User: The target is an HPt domain-containing protein from Pirellulaceae: MTTIDHQSLIYSDFGDDEDLAELVEMFVDEIPDRVQTMLDAADSSDWEQLGRIAHQMKGAAGSYGFSEVTNVAAVLEHACRQNASAETIQRALQDLVTMCLKMRAGTPG
The starting binder is an antibody Fv: VH: QVQLQESGAGLVKPSETLSLTCGVAGGSITLYSWSWIRQPPGKGLEWIGEILLGEFTNYNPSLKSRVTISVDTSKSQFSLKLSSVTAADTAVYYCARARVLGLGSGAGGYWGQGTLVTVSS VL: DIQMTQSPSILSASVGDRVTITCRASQSISKYLAWYQQKPGKAPTLVIYDATKLQSGVPSRFSGTESGTEFTLTISSLQPDDFATYYCQQSLSLPFTFGQGTKLEIK

Co-folded model of the target and the binder:
Amino acid sequence: MTTIDHQSLIYSDFGDDEDLAELVEMFVDEIPDRVQTMLDAADSSDWEQLGRIAHQMKGAAGSYGFSEVTNVAAVLEHACRQNASAETIQRALQDLVTMCLKMRAGTPG
Amino acid sequence: QVQLQESGAGLVKPSETLSLTCGVAGGSITLYSWSWIRQPPGKGLEWIGEILLGEFTNYNPSLKSRVTISVDTSKSQFSLKLSSVTAADTAVYYCARARVLGLGSGAGGYWGQGTLVTVSS
Amino acid sequence: DIQMTQSPSILSASVGDRVTITCRASQSISKYLAWYQQKPGKAPTLVIYDATKLQSGVPSRFSGTESGTEFTLTISSLQPDDFATYYCQQSLSLPFTFGQGTKLEIK
């Protein structure tokens, strides 16, 4: 067995809010498509487009109560805006995609 | 456009370790899912395992105790090690990149040409 | 493990024919079914993903269908280049399993 389980799932601050839970679920259902769009931009080395997608993800994640995702999306957006190296941008993208794969609607447990 | 190419020894002795490397051009090795698939001569395809995002591994349970998949980001390569081989491990070995990440990621969108590994004395 | 059963094992057909290859999953796999084409001595290539969606660069004569746990690959007008072995693969549940293959022979 590996030593440390780093696969903690990420839940919205709003997951058990009666008014917001369905909107959170819809947002989480969209995440795979958003991930694919980011990967397509990276494959094309379209850092300007990738920065725009990161900006949109930052805003959406914040609105749906995923503050940890917001922070990581901001790092990617900033790297794209500052014309950081491809390696730096790709590392930031890897971190954001990893967070996206951990996102869940509902509540823990 | 991503391109994959397998390399490694074509002959391996029984009980030793089969070791292959997949070189990747035209894409980031630490993005997507990268997998190994094998095909014994004249037979069908068997999924061996994958490494996701350069970190997370999943292995076929039938092989899990003998399989290690790893990444070398500095060389843009990922590797397969299969220990304690027997004649049953003789096959063409393919590396592949998934078309997507997440559900459906096991579907290989881009494949290497394959390399035959023979297990023989 | 989810078993994928293909039929027929061998299909003989003439250029211009409409051919259908079937793959059945031992349990629900949702839409997560792929079809691959493999020519002798070559690697498999992706033809259909998500049961019905055509991979980029694949001719429009190829199509896929889904009904419950039964999936089909259809070639509407067989061409000489379509002679190959076809495999289905499920990618919902680990380990990702393939069908045993269907060899399409041109009569």

Advisor: All structures and binding changes here are computed predictions, not measurements.

User: With each chain numbered sequentially, and H: and L: marking the binder's heavy and light chains, would H:p.Tyr32Pro tighten or loosen the grip?

Advisor: Loosen it, the prediction says. In CDR-H1, H:Tyr32 lies against target Leu39 and Asp43, hydrogen-bonding to Asp43 and the Leu39 backbone. Proline has neither the aromatic ring nor the hydroxyl, which may explain why the variant has no reliable placement.

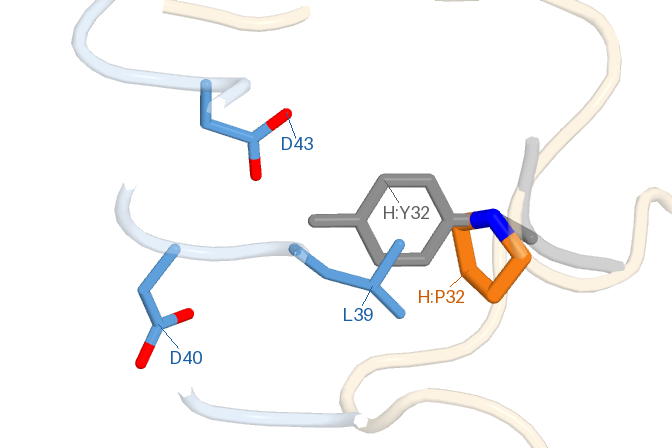
H:p.Tyr32Pro is overlaid on the earlier pose, with the old side chain gray, the new one orange, and target Leu39, Asp40 and Asp43 blue. Here and below, any dashes link polar atoms that lie close in one sampled model; a bond that most other predictions lack is treated as absent in the text.

User: In what direction, if any, would H:p.Phe56Arg move binding?

Advisor: Downward, as modelled. H:Phe56 in CDR-H2 rests against target Gln7 and Thr98, whereas the arginine variant's pose is uncertain. A flexible, charged chain probably covers this spot less well than a flat ring.

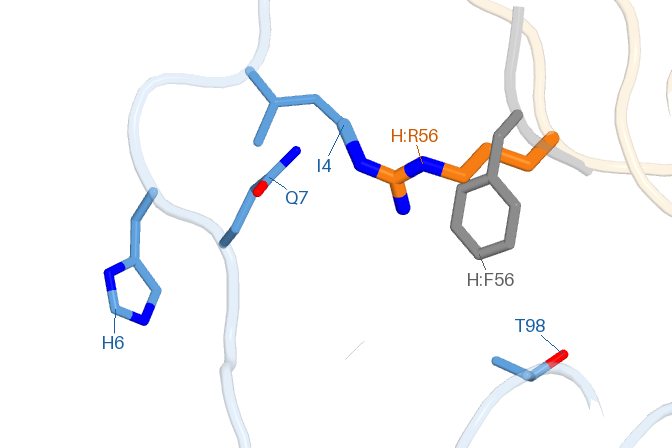
H:p.Phe56Arg is shown with target Ile4, His6, Gln7 and Thr98.

User: Quick check on H:p.Leu53Gly: gain, loss, or wash?

Advisor: A predicted loss. H:Leu53 in CDR-H2 meets target Val97 and Thr98, and its backbone hydrogen-bonds to target Gln94. Glycine yields no dependable pose, perhaps because it removes nonpolar contact and makes that backbone more flexible.

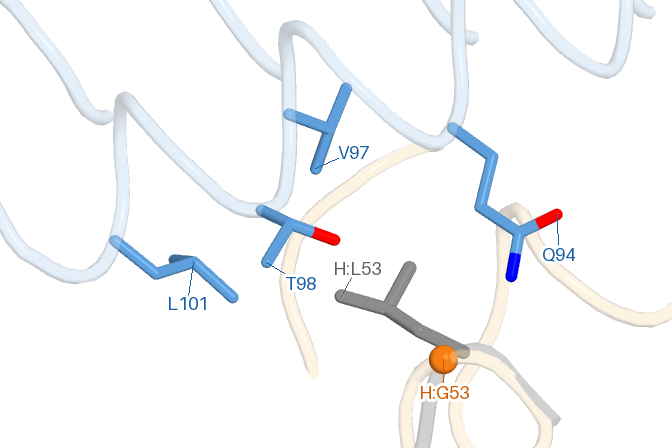
H:p.Leu53Gly is overlaid on the earlier pose beside target Gln94, Val97 and Thr98.

User: How does binding shift, if at all, with H:p.Phe56Glu?

Advisor: It shifts downward in the prediction. The ring that meets target Gln7 and Thr98 is gone, and no convincing pose emerges. Both charges now fare poorly here, suggesting a preference for an uncharged ring.

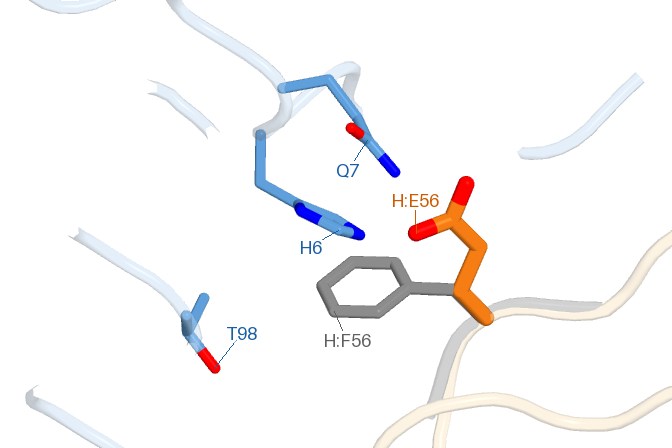
H:p.Phe56Glu is overlaid on the earlier pose near target His6, Gln7 and Thr98.

User: True or false: H:p.Phe56Tyr would boost affinity.

Advisor: False; predicted affinity stays about level. Tyrosine keeps the contact with target Thr98, though not with Gln7. The ring appears sufficient, with no clear benefit from the hydroxyl, so the starting design remains the baseline.

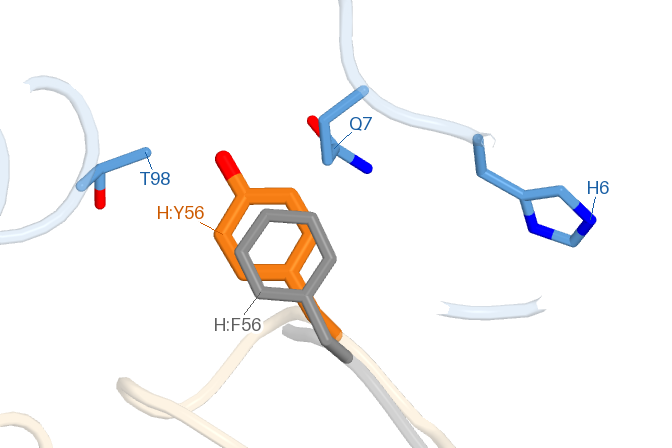
H:p.Phe56Tyr appears beside target His6, Gln7 and Thr98.

User: Would H:p.Leu31Asp tighten or loosen the hold on the target?

Advisor: Loosen it, by prediction. H:Leu31 in CDR-H1 nestles against Leu93 and Gln94 on a target helix, while the aspartate variant cannot be placed reliably. Burying a carboxylate beside a leucine is probably costly, since the charge must shed water.

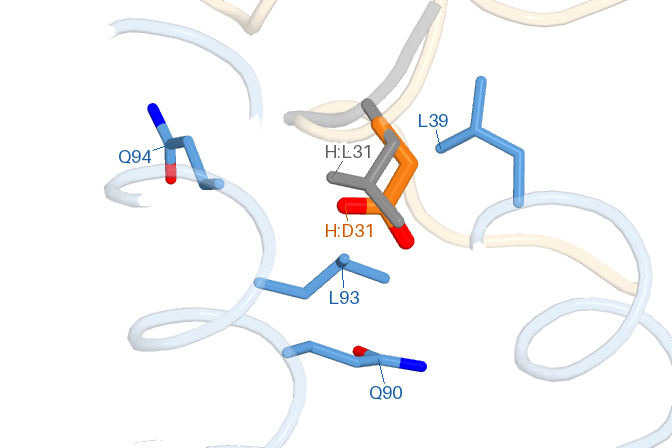
H:p.Leu31Asp is overlaid on the earlier pose among target Leu39, Gln90, Leu93 and Gln94.

User: Which way, if any, would H:p.Tyr32Trp move binding?

Advisor: Upward, as computed. Tryptophan keeps the contacts with target Leu39 and Asp43 and the hydrogen bond to Asp43. It loses the bond to the Leu39 backbone but reaches target Gln36, while H:Leu52 picks up target Thr3. The larger ring plausibly covers more of the helix while still donating a hydrogen bond. This becomes the baseline.

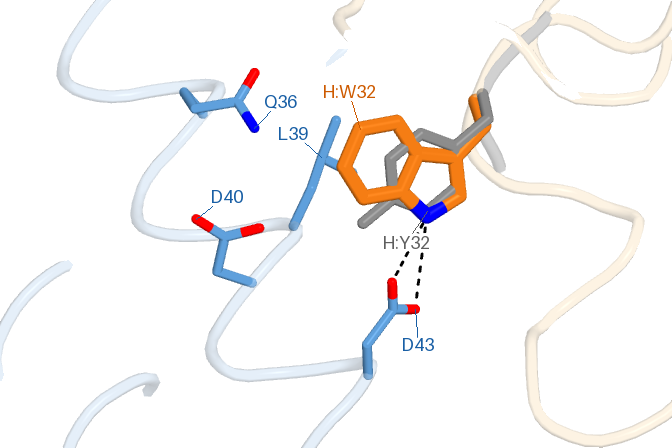
H:p.Tyr32Trp is shown with target Gln36, Leu39, Asp40 and Asp43.

User: H:p.Leu101Phe: gain, loss, or wash?

Advisor: A predicted gain. In CDR-H3, H:Leu101 touches target Leu39 and Leu101, whereas phenylalanine meets target Val35. The pose shifts too, and H:Leu31 gains target Gln90, so the benefit may come from the overall seating as well as the ring's nonpolar contact. The replacement joins H:Trp32 in the baseline.

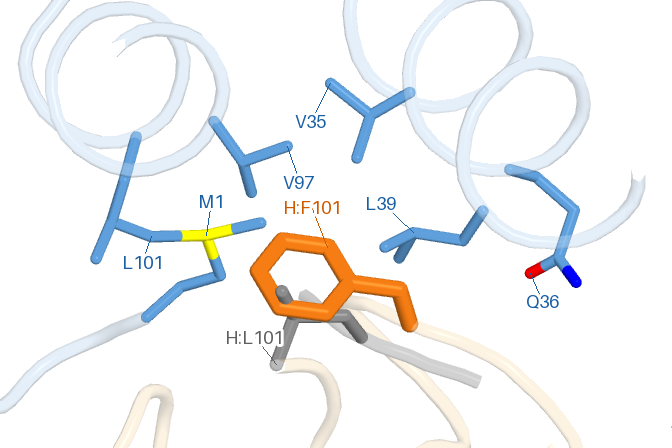
H:p.Leu101Phe appears with target residues including Val35, Leu39 and Leu101.

User: Can you tell me how binding shifts with H:p.Trp32Ala?

Advisor: It shifts sharply downward in the model. H:Trp32 spans target Gln36, Leu39 and Asp43, hydrogen-bonding to the last. Alanine's methyl group presumably leaves that surface uncovered, and the variant has no trustworthy pose.

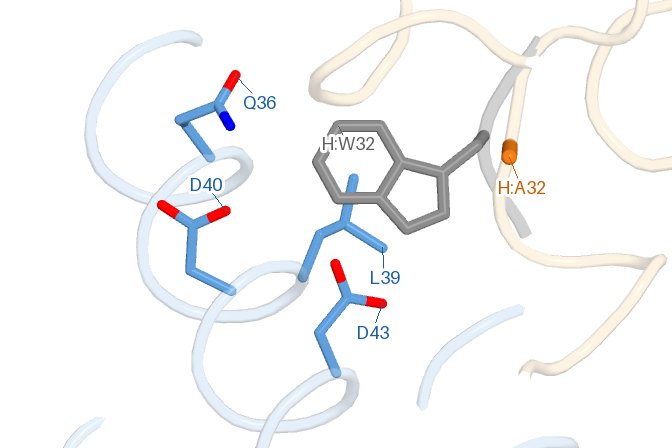
H:p.Trp32Ala is overlaid on the earlier pose beside target Gln36, Leu39 and Asp43.

User: True or false: H:p.Trp32Met would raise affinity.

Advisor: False; predicted affinity falls steeply. The tryptophan's contacts with target Gln36, Leu39 and Asp43 give way to an uncertain pose. Hydrophobic bulk alone seems insufficient, as methionine lacks the flat ring and hydrogen-bond donor that tyrosine and tryptophan share.

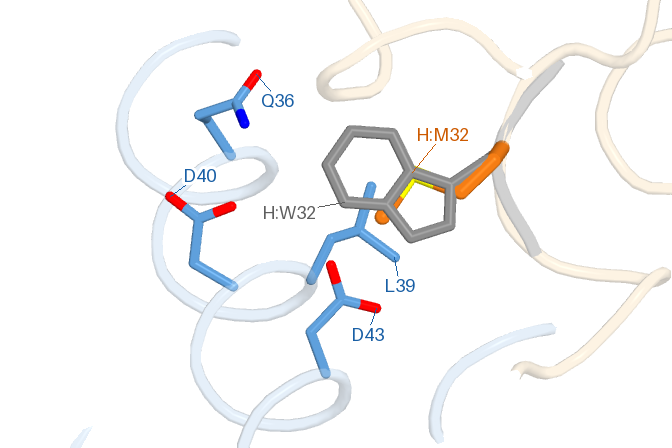
H:p.Trp32Met is overlaid on the earlier pose near target Gln36, Leu39 and Asp43.

User: Would H:p.Thr57Tyr tighten or loosen the grip?

Advisor: Neither, the prediction suggests. H:Thr57 in CDR-H2 only grazes target Thr3, and tyrosine finds no consistent partner. The added ring apparently has nothing to rest against, and the baseline keeps threonine.

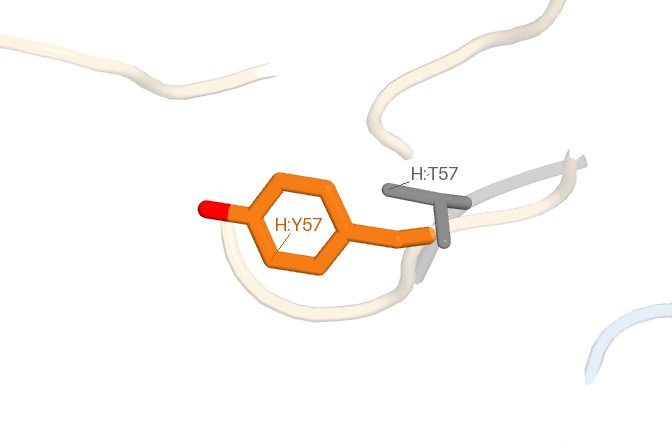
H:p.Thr57Tyr is shown with no target residue close enough to draw.

User: In what direction would H:p.Phe101Pro move binding?

Advisor: None; predicted binding roughly stays put. Proline keeps target Val35 and adds target Leu39 and Leu101. Elsewhere, the backbones of H:Ser28 and H:Thr30 gain hydrogen bonds to target Asp43 and Gln94 respectively, and H:Trp32 reaches target Asp40, but H:Arg97 loses its salt bridge to Asp43. These changes may cancel out. Phenylalanine stays in the baseline.

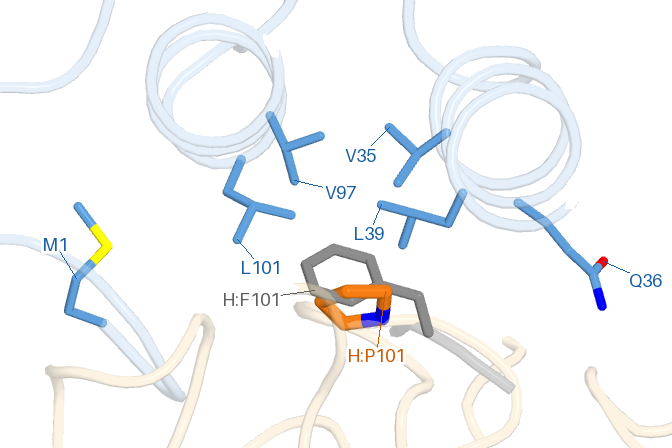
H:p.Phe101Pro appears with target residues including Val35, Leu39 and Leu101.

User: Quick check on H:p.Asn58Thr: gain, loss, or wash?

Advisor: A large predicted loss. At this CDR-H2 position, asparagine and threonine both touch target Thr3, so the contacts do not explain this round.

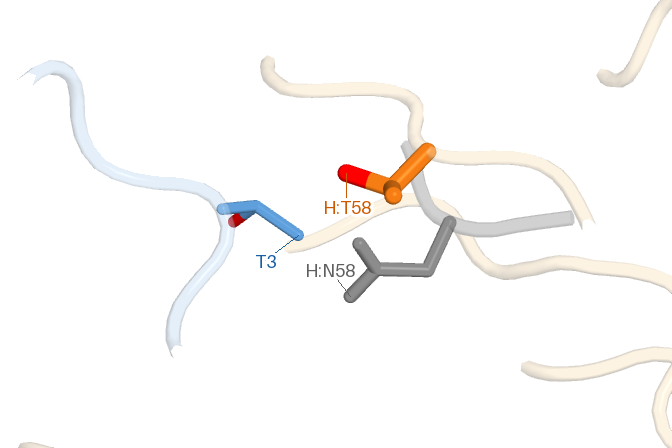
H:p.Asn58Thr is shown beside target Thr3.

User: How does binding shift, if at all, with H:p.Leu31Met?

Advisor: It shifts far downward, as modelled. In the baseline, H:Leu31 fits among target Leu39, Gln90, Leu93 and Gln94, but methionine leaves the pose in doubt. Both residues are nonpolar, so leucine's compact, branched shape probably matters.

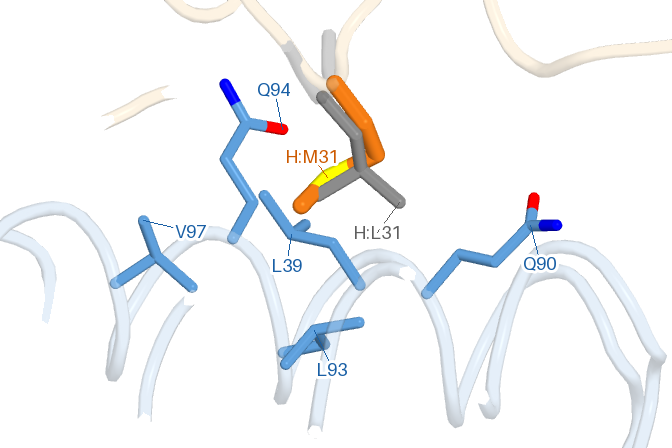
H:p.Leu31Met appears among target Leu39, Gln90, Leu93, Gln94 and Val97.

User: True or false: H:p.Leu31Gln would boost affinity.

Advisor: False; expected affinity drops greatly. Leucine's fit against target Leu39, Gln90, Leu93 and Gln94 again gives way to an unreliable pose. A polar amide likely suits the two target leucines poorly, and it does not reproduce leucine's shape.

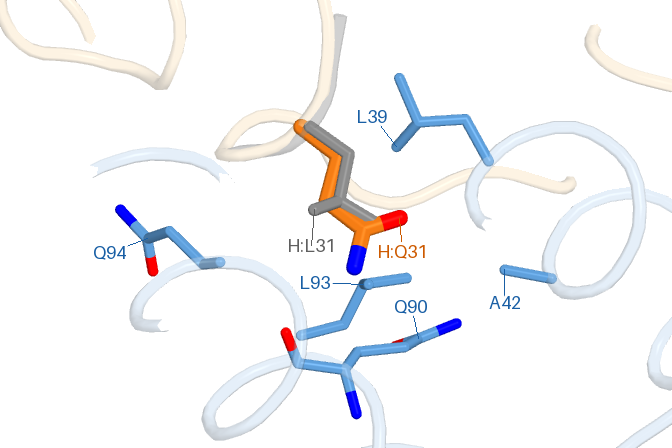
H:p.Leu31Gln is overlaid on the earlier pose among target Leu39, Gln90, Leu93 and Gln94.

User: Would H:p.Leu52Ser tighten or loosen the hold?

Advisor: Loosen it greatly, by prediction. H:Leu52 in CDR-H2 only brushes target Leu101, yet the serine variant has no dependable placement. So light a contact hardly explains the drop; the leucine may instead support the binder's own loops.

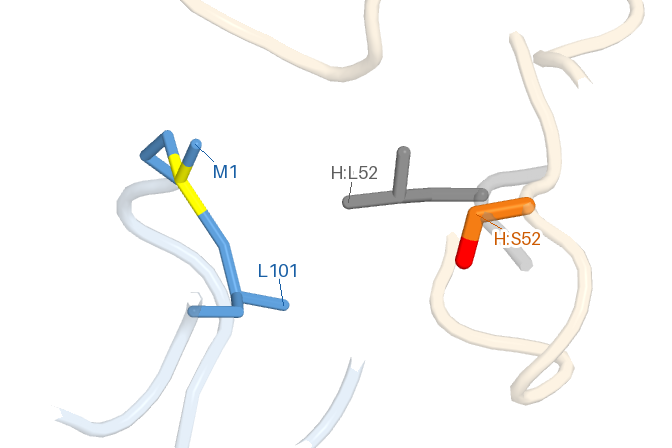
H:p.Leu52Ser is overlaid on the earlier pose near target Met1 and Leu101.

User: Which way, if any, would H:p.Ala98Gly move binding?

Advisor: Upward, in the prediction. Neither residue at this CDR-H3 position makes lasting contact with the target, so the effect is presumably indirect. Glycine allows more backbone angles and might let neighboring residues settle better. It is carried into the baseline.

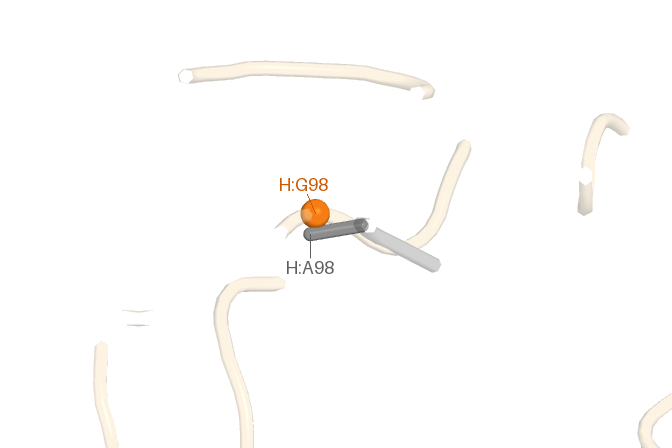
H:p.Ala98Gly is shown with no target residue near enough to draw.

User: H:p.Phe101Glu: gain, loss, or wash?

Advisor: A computed loss. In the current baseline, H:Phe101 sits against target Ile31, Pro32, Val35, Cys100 and Leu101, of which glutamate merely skims Pro32 and Leu101. H:Leu53 gains target Leu101, and H:Val100 gains target Leu39 and Leu101, but that apparently cannot offset putting a charge at a nonpolar patch. The baseline is unchanged.

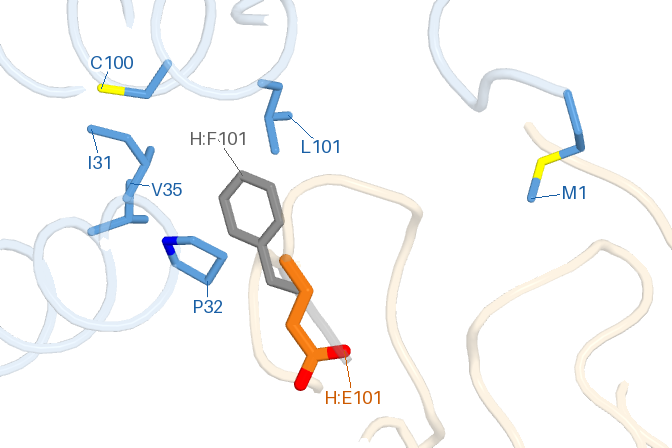
H:p.Phe101Glu appears with target Ile31, Pro32, Val35, Cys100 and Leu101.

User: Which design comes out best overall?

Advisor: The one combining H:p.Tyr32Trp, H:p.Leu101Phe and H:p.Ala98Gly. Its predicted binding is far better than the start's, with moderate confidence in the modelled interface.

Its sequence is: VH: QVQLQESGAGLVKPSETLSLTCGVAGGSITLWSWSWIRQPPGKGLEWIGEILLGEFTNYNPSLKSRVTISVDTSKSQFSLKLSSVTAADTAVYYCARGRVFGLGSGAGGYWGQGTLVTVSS VL: DIQMTQSPSILSASVGDRVTITCRASQSISKYLAWYQQKPGKAPTLVIYDATKLQSGVPSRFSGTESGTEFTLTISSLQPDDFATYYCQQSLSLPFTFGQGTKLEIK

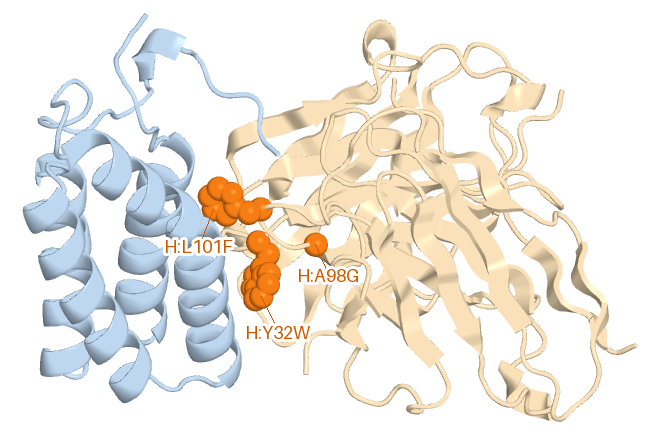
The whole final complex shows the target in pale blue, the binder in pale orange, and side chains that differ from the start as orange spheres.

User: What does this target want from a binder?

Advisor: The predictions favor nonpolar and aromatic heavy-chain residues laid across the target's helices. In CDR-H1, that means branched H:Leu31 against target Leu39 and Leu93, and broad H:Trp32 over target Gln36, Leu39 and Asp43. In CDR-H2, they favor H:Leu53 against target Val97 and Thr98, with its backbone bonded to Gln94, and an aromatic ring such as H:Phe56 over Thr98.

In CDR-H3, H:Arg97 supplies a salt bridge to target Asp43, and H:Gly98 seems to help indirectly. H:Phe101 covers the nonpolar patch around target Val35, where proline does about as well in an earlier baseline.

The predictions argue against putting charges in place of H:Leu31, H:Phe56 or H:Phe101, removing the aromatic ring of H:Trp32, and shrinking H:Leu52 or H:Leu53. They also warn against the mild-looking H:p.Leu31Met and H:p.Asn58Thr, both of which carry large predicted costs.